Mutations in a minibinder against a peptidase C39-like domain

The target is a peptidase C39-like domain-containing protein from Cyanobacteriota.

Target sequence: MSKILDYVPQPDAHTCQSACIAKVLGTTNVAEIRSALNSIGTPGDPHVMGDYLKSRVKSYKFLESGSLIDAKEAIDDGCVVITHGWFTQSGHVICLIGHEPDSRTLSYRFIVDDPWEEFNFPDARYIPGRSGDNVRYSSYGVYAYCVASSSYEHAAQIYAQGQLMSSEKGAWLHIIKN

Starting binder, 65 residues: RKFESAEELRDFFADYLEKNGHAEYAAVLRGMTPERLAAAGIDAAKDDENTAFKKVRKLLRKIKQ

The two are predicted to dock like this:
Amino acid sequence: MSKILDYVPQPDAHTCQSACIAKVLGTTNVAEIRSALNSIGTPGDPHVMGDYLKSRVKSYKFLESGSLIDAKEAIDDGCVVITHGWFTQSGHVICLIGHEPDSRTLSYRFIVDDPWEEFNFPDARYIPGRSGDNVRYSSYGVYAYCVASSSYEHAAQIYAQGQLMSSEKGAWLHIIKN
Amino acid sequence: RKFESAEELRDFFADYLEKNGHAEYAAVLRGMTPERLAAAGIDAAKDDENTAFKKVRKLLRKIKQ
């Protein structure tokens, strides 16, 4: 029986990392997780998140610089992948939970739990009021925002240029079984 | 530069298409000769992965029509 919850939304603008962690731990106690992360360091710091996660899940692996291939392979192995992207000016944290074919691009989409809302890549902004539960994010979007970019504006430019380099390293990947 | 040869480029994208649920396109691409790829403007010596995939998609969609 999986401990991982179906969806955990973030209760405020500062808790995306805590909501993603809550999901993989099988709890809705996002505020408690945020407090615990703050006692270690900056909550959105991947090493702070890793220090909290590594003793609380069955398997934890962190890639300081992973690719879309790494994320896809982890998902195929039955893992959930927590990753970071420039979905906001300060950065954001999401869960990659699956993938499916994308006939529009002949590539694929990730199936994503975004603890905030659903991001619209063509418009480079969130869709107000649209749940982030099991949304489909194009491989082009995840590449632009999580792998290749150094800012929100840079991510939007990469996506608009239609870039996809599947083996390029750059993403922080928390690879989790629980 | 991503690829050492047209064959490497072809095999890479055929495997990519198959792994991502586009097996019919993968089979078509695997059947192509280096000469056919070159005629479509695919240049393994110069094209990076992104440029090569855009050209491969264009070629594959033309064949499906």

All structures and binding outcomes here are predictions drawn from modeled interfaces, and none is measured.

1. Round 1 makes F12→H + L17→S in the binder. Predicted affinity declines from that of the parent, the best design so far and here the starting sequence. Both mutations replace hydrophobic side chains in helix 1 with polar ones. Neither parent nor variant docks reliably, so no contact can be cited as the cause. The variant is dropped.

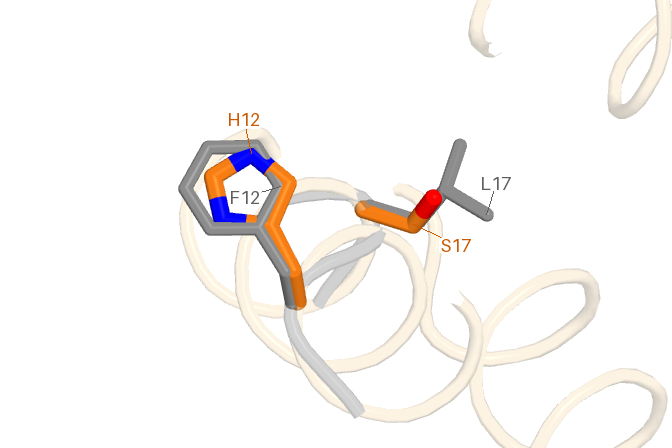
F12→H + L17→S, with the old binder laid onto the new pose and no target residue near enough to draw; close-ups show old side chains in gray, new ones in orange and target residues in blue. Dashes in these pictures mark polar contacts in a single prediction; the text goes by what most predictions agree on, which may be fewer bonds.

2. The Y16→L + Y25→H variant is predicted to bind less tightly than the parent. Binder helix 1 loses an aromatic ring and its hydroxyl, while helix 2 receives a smaller, more polar ring. The placement on the target remains uncertain, and the effects of the two mutations cannot be separated. Both tyrosines stay.

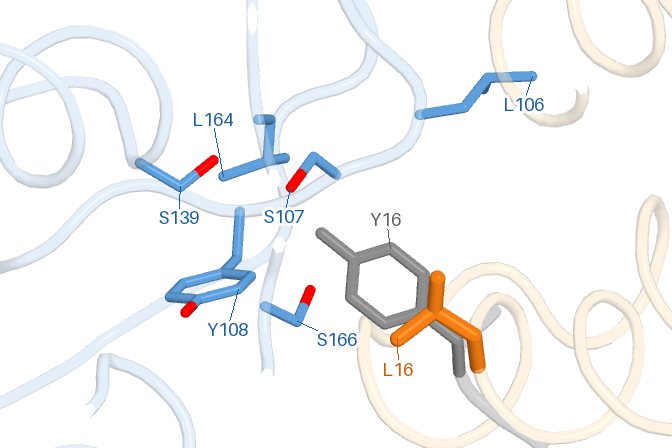
Y16→L beside target L106, S107, Y108 and S166.

3. With F53→Y + R61→E, the binder is expected to hold the target less firmly. Both positions lie in binder helix 4, where one gains a hydroxyl and the other reverses its charge. No dependable pose exists before or after to explain the decline, and the parent is retained.

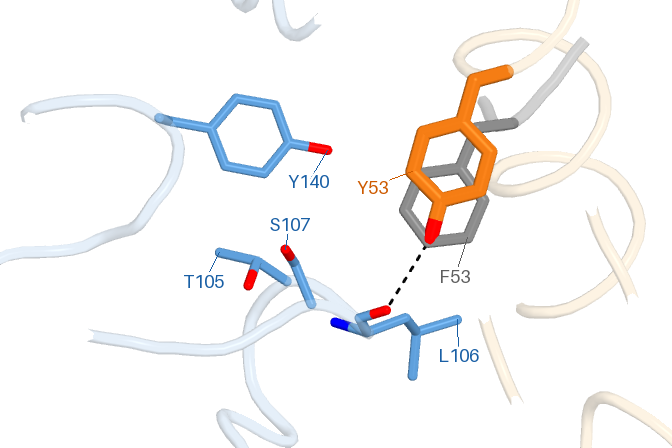
F53→Y beside target T105, L106, S107 and Y140.

4. Given E49→L, the model expects essentially unaltered binding. The variant does have a credible pose, in which the leucine in binder helix 4 rests against target M165. Leucine and methionine are well-matched nonpolar partners, but the contact brings no clear predicted gain, and E49 stays.

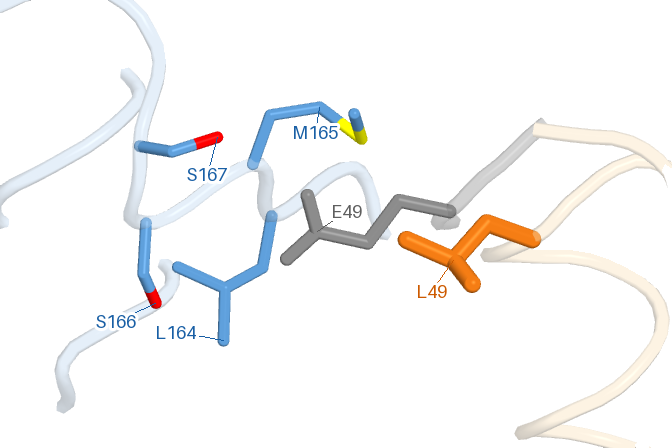
E49→L beside target L164, M165, S166 and S167.

5. For H22→R + E49→R, predicted binding is down. Long, positively charged side chains enter the binder loop after helix 1 and the start of helix 4. The variant, like the parent, has no well-defined place on the target, so contacts offer no explanation. Neither arginine is kept.

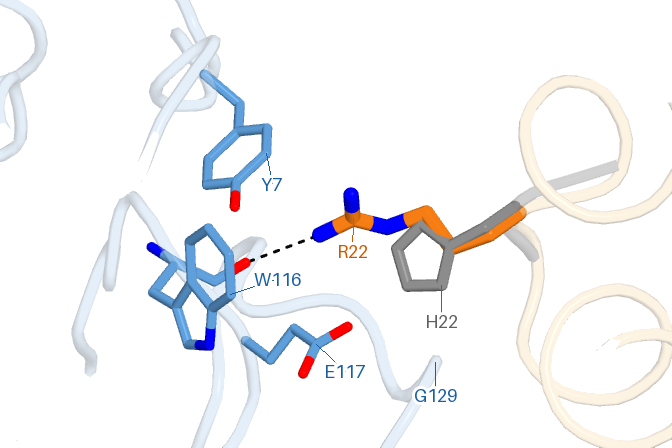
H22→R, with the old binder laid onto the new pose, near target Y7, W116, E117 and G129.

6. R57→G brings a decline in predicted affinity. Glycine removes the whole side chain and tends to destabilize helices, and either effect could matter in binder helix 4. Without a reliable pose for either sequence, these remain possibilities. R57 stays.

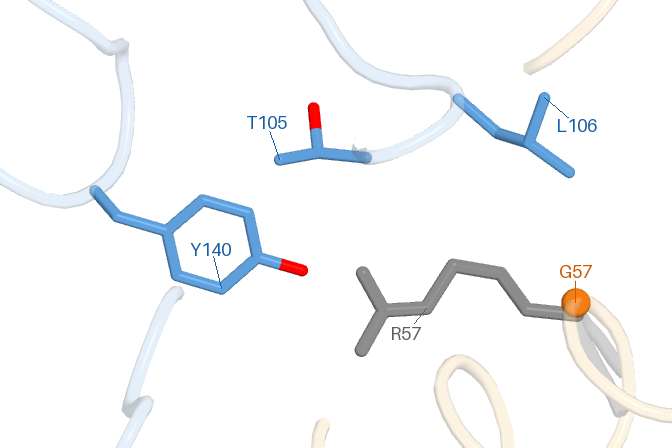
R57→G beside target T105, L106 and Y140.

7. The H22→F variant is predicted to bind far more tightly than the parent. The histidine has no assignable contacts, whereas the phenylalanine, in a complex now modeled with confidence, nestles against target P101, D102, S103 and L106. A fully nonpolar ring probably suits the proline and leucine surfaces better than a polar imidazole does, and may anchor this binder loop. H22→F is carried forward as the new parent.

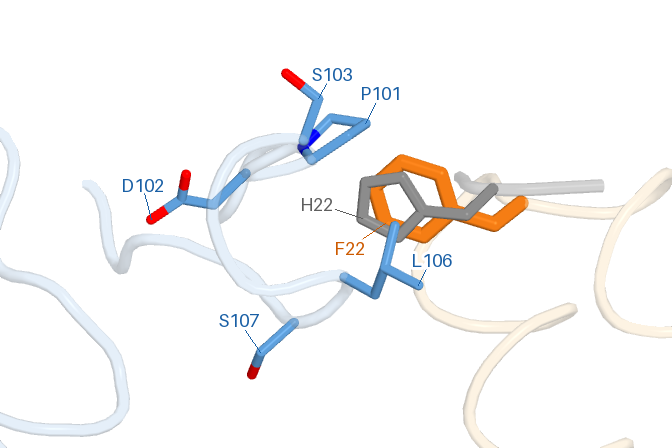
H22→F beside target P101, D102, S103, L106 and S107.

8. With F12→Y + K64→M, the binder is expected to hold the target about as firmly as the parent does. Binder F12 packs against target I69, while the tyrosine only grazes I69, S166 and S167. Position 64, at the end of helix 4, makes no lasting contact as either residue. Elsewhere, binder F53 loses its packing against target L164. These shifts have little net effect on the prediction, and the pair is not adopted.

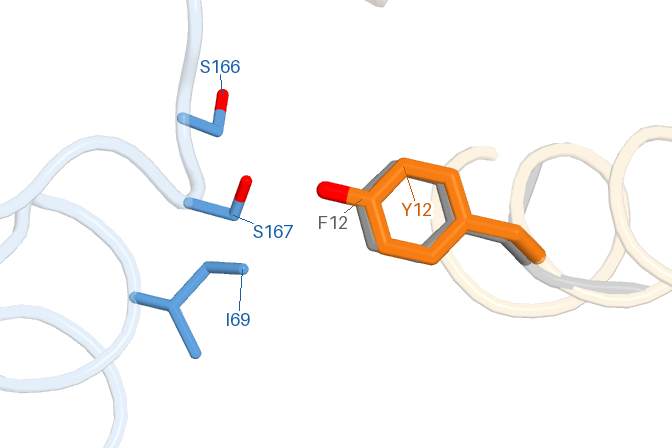
F12→Y beside target I69, S166 and S167.

9. Given G21→Y, the model expects greatly diminished binding. G21 sits in the binder loop next to F22 and just brushes target P101; with tyrosine there, the complex is no longer reliably placed. The large ring may crowd the target, or the turn may need backbone angles that glycine adopts most easily. G21 stays.

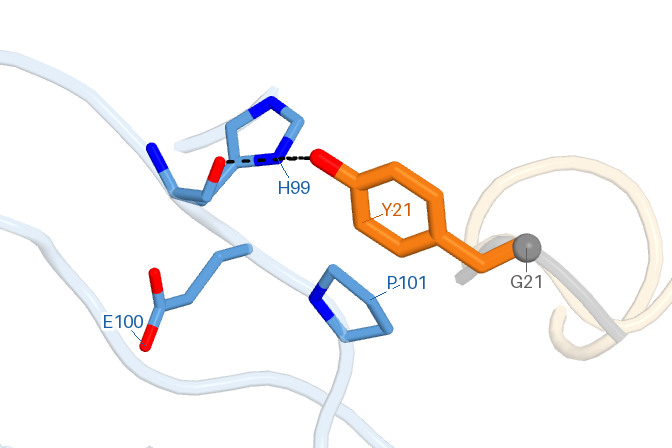
G21→Y beside target H99, E100 and P101.

10. For Y25→R + R57→K, predicted binding is sharply down. In the parent, binder Y25 and R57 both lie against target L106, and R57 also hydrogen-bonds to target Y140 and the backbone of T105. The variant has no dependable pose. Lysine keeps the charge but lacks arginine's broad, multi-donor head, and arginine at 25 brings charge next to a leucine. Either could be responsible, and both are discarded.

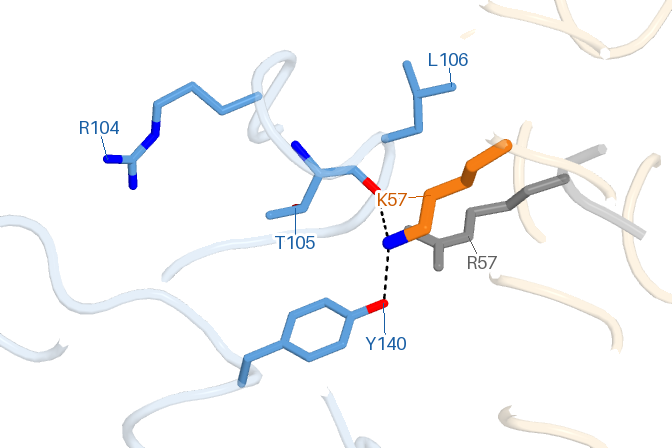
R57→K beside target R104, T105, L106 and Y140.

11. R61→W produces no real departure from the parent in predicted affinity. The arginine, in binder helix 4, hydrogen-bonds to the backbone of target S103 and R104. Tryptophan gives up those bonds and lays its ring against target L106. The polar and nonpolar contacts appear to be of similar value here, and the parent is unchanged.

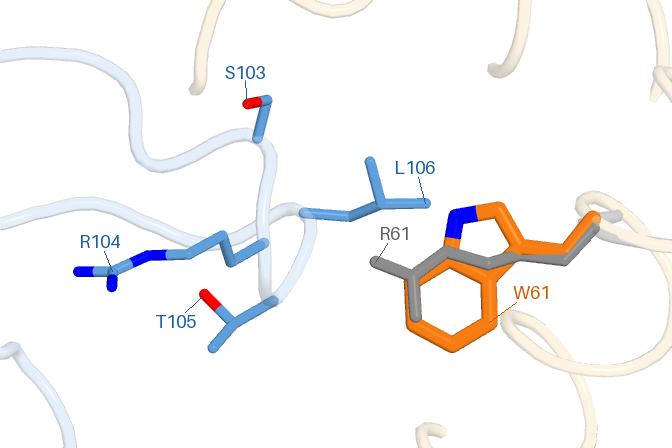
R61→W beside target S103, R104, T105 and L106.

12. The Y16→R variant is predicted to bind much less tightly than the parent. Binder Y16 hydrogen-bonds to target S107 and S166 and packs against both serines and Y108. With arginine, no trustworthy pose remains. The site seems to favor a rigid ring tipped with a hydroxyl, which a flexible cation cannot imitate. That reading also fits round 2, although the leucine there comes with a second mutation. Y16 stays.

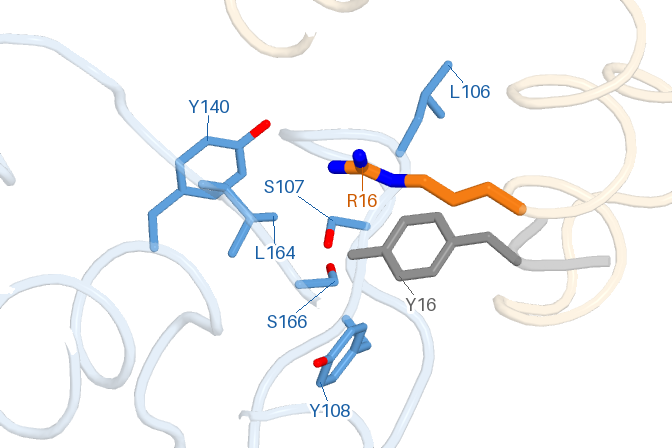
Y16→R beside target L106, S107, Y108, Y140, L164 and S166.

13. With E49→D, the binder is expected to hold the target far less firmly. Binder E49 lies along target M165 and hydrogen-bonds to the backbone of S166 and S167 and to the S167 side chain. Aspartate keeps the charge, yet the pose becomes uncertain. One methylene shorter, it probably falls short of these partners while offering M165 little nonpolar surface, which leucine does supply on the earlier parent in round 4. E49 stays.

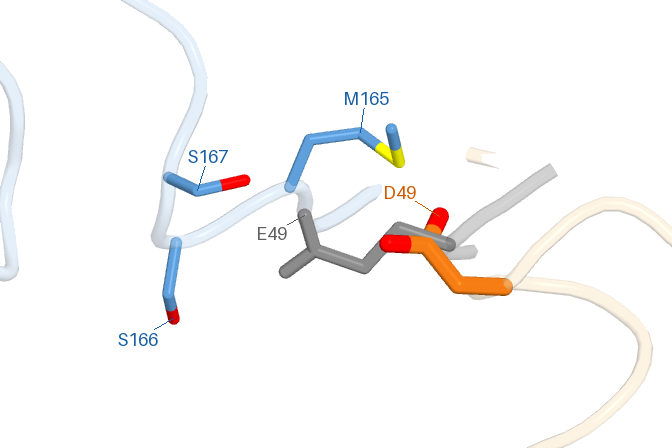
E49→D beside target M165, S166 and S167.

14. Given F12→Y + K58→D, the model expects binding to be about unaltered. The tyrosine again trades firm packing on target I69 for glancing contact with I69, S166 and S167. Position 58 in binder helix 4 has no persistent target partner as lysine or aspartate, which may be why the charge reversal is tolerated. The pair is not carried forward.

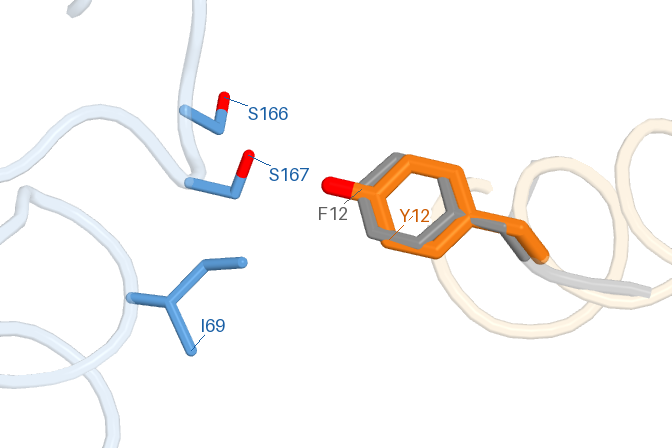
F12→Y near target I69, S166 and S167.

15. For F12→Y + I63→T, predicted binding is up. Binder Y12 makes the same light contacts with target I69, S166 and S167 in place of the phenylalanine's packing, and position 63 in helix 4 does not steadily engage the target before or after. The contacts do not explain the gain. The two neutral rounds containing F12→Y hint that threonine matters, but it is never tested alone. Both mutations enter the new parent.

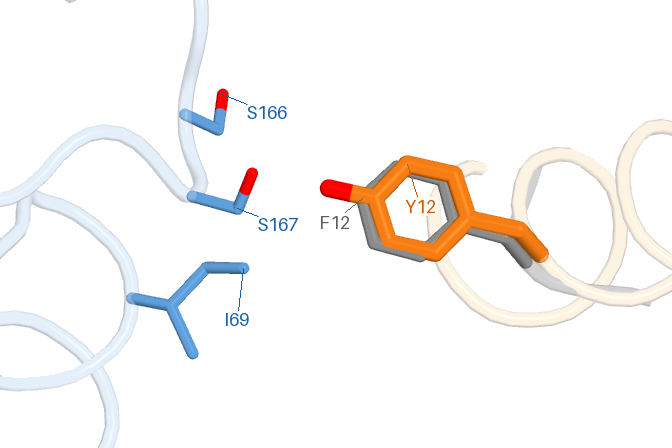
F12→Y with target I69, S166 and S167.

16. A52→S gives a decline in predicted affinity. Neither side chain has a stable target contact, so the cause is probably indirect. Serine is more polar than alanine and less favorable in a helix, and it may unsettle binder helix 4 between the contact residues E49 and F53. A52 stays.

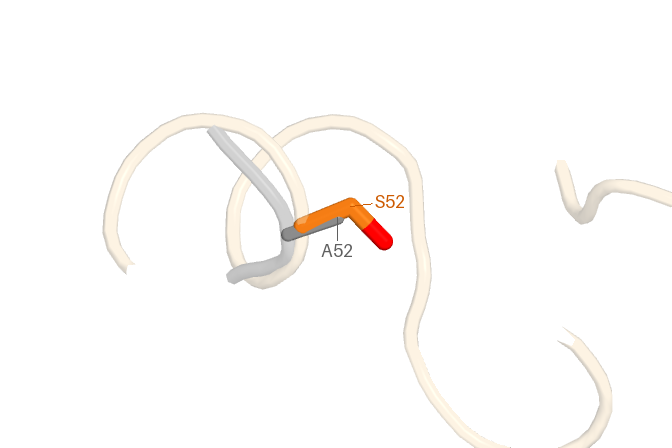
A52→S, with no target residue near enough to draw.

17. The K58→D + R61→W variant is predicted to bind more tightly than the parent. Binder position 58 still has no regular target partner. In this parent R61 hydrogen-bonds to the backbone of target R104 alone, and tryptophan replaces that bond with packing on target L106. Each mutation appears in an earlier neutral round, so the gain may depend on their combination or on the Y12 and T63 background. Both are carried forward.

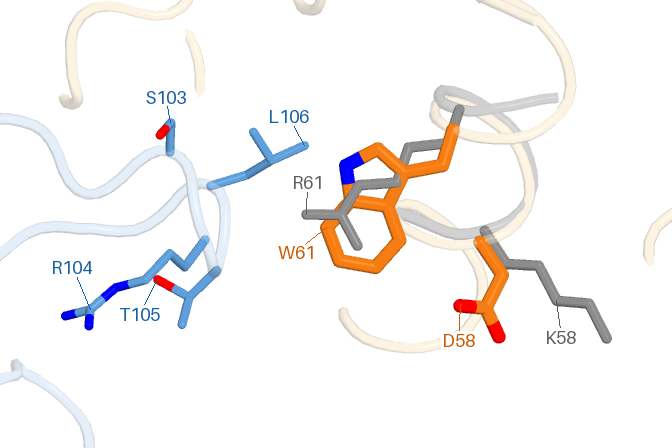
K58→D + R61→W with target S103, R104, T105 and L106.

18. With Y16→L + N20→M, the binder is expected to hold the target much less firmly. In the parent, binder Y16 hydrogen-bonds to target S107 and S166 and packs on Y108 and S166. One helical turn away, binder N20 hydrogen-bonds to the backbone of target L106 and lies against S107 and Y108. The variant cannot be placed with confidence. Neither new side chain can replace those hydrogen bonds, a plausible cause, though the share of each is unknown. The parent is retained.

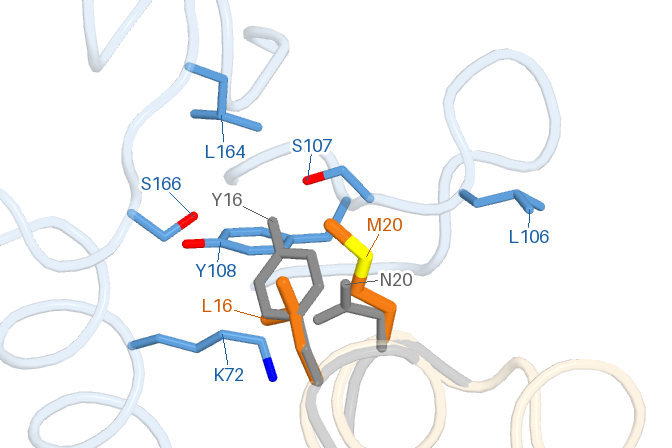
Y16→L + N20→M, with the variant laid onto the earlier design's pose, beside target K72, L106, S107, Y108, L164 and S166.

The best design overall is that of round 17, carrying F12→Y + H22→F + K58→D + R61→W + I63→T. It has a confidently modeled interface and is predicted to bind far better than the starting design.

Final binder: RKFESAEELRDYFADYLEKNGFAEYAAVLRGMTPERLAAAGIDAAKDDENTAFKKVRDLLWKTKQ

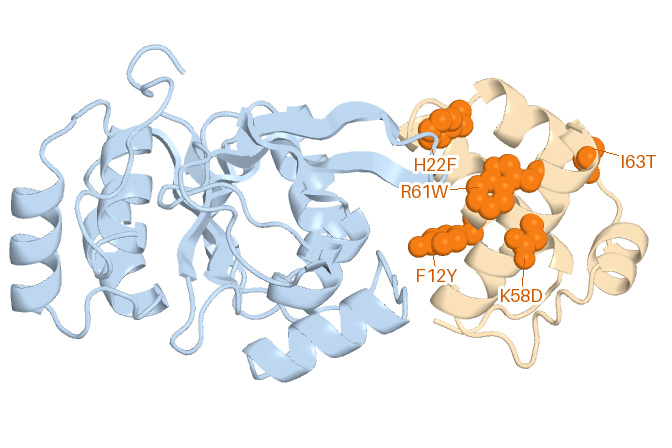
The final complex, with the target in pale blue, the binder in pale orange and side chains that differ from the start as orange spheres.

The predictions favor a binder that surrounds target L106 with nonpolar surface, supplied here by binder L17, F22, Y25, F53, W61 and the stem of R57. Phenylalanine at 22, which also covers target P101 to S103, gives the one large gain traceable to a single mutation, and glycine is preferred to a bulky ring beside it at 21. Position 61 accepts arginine or tryptophan.

Around this center, the models favor polar groups of the right shape and reach. These are tyrosine at binder position 16 for target S107 and S166, asparagine at 20 for the L106 backbone, and arginine at 57 for Y140 and the T105 backbone, although the evidence for N20 rests on a paired mutation. Glutamate at 49 spans target M165 to S167. Nearby, binder D48 and N50 also pack on M165, and N50 and K54 hydrogen-bond to the backbone of target L164 and G162, respectively, though none of these three is varied.

The predictions argue against arginine at binder position 16, aspartate at 49, glycine at 57, and making Y16 and N20 nonpolar together. Preserving charge is no guarantee of preserving predicted binding, and positions without steady target contact still need care, as the preference for alanine over serine at 52 shows.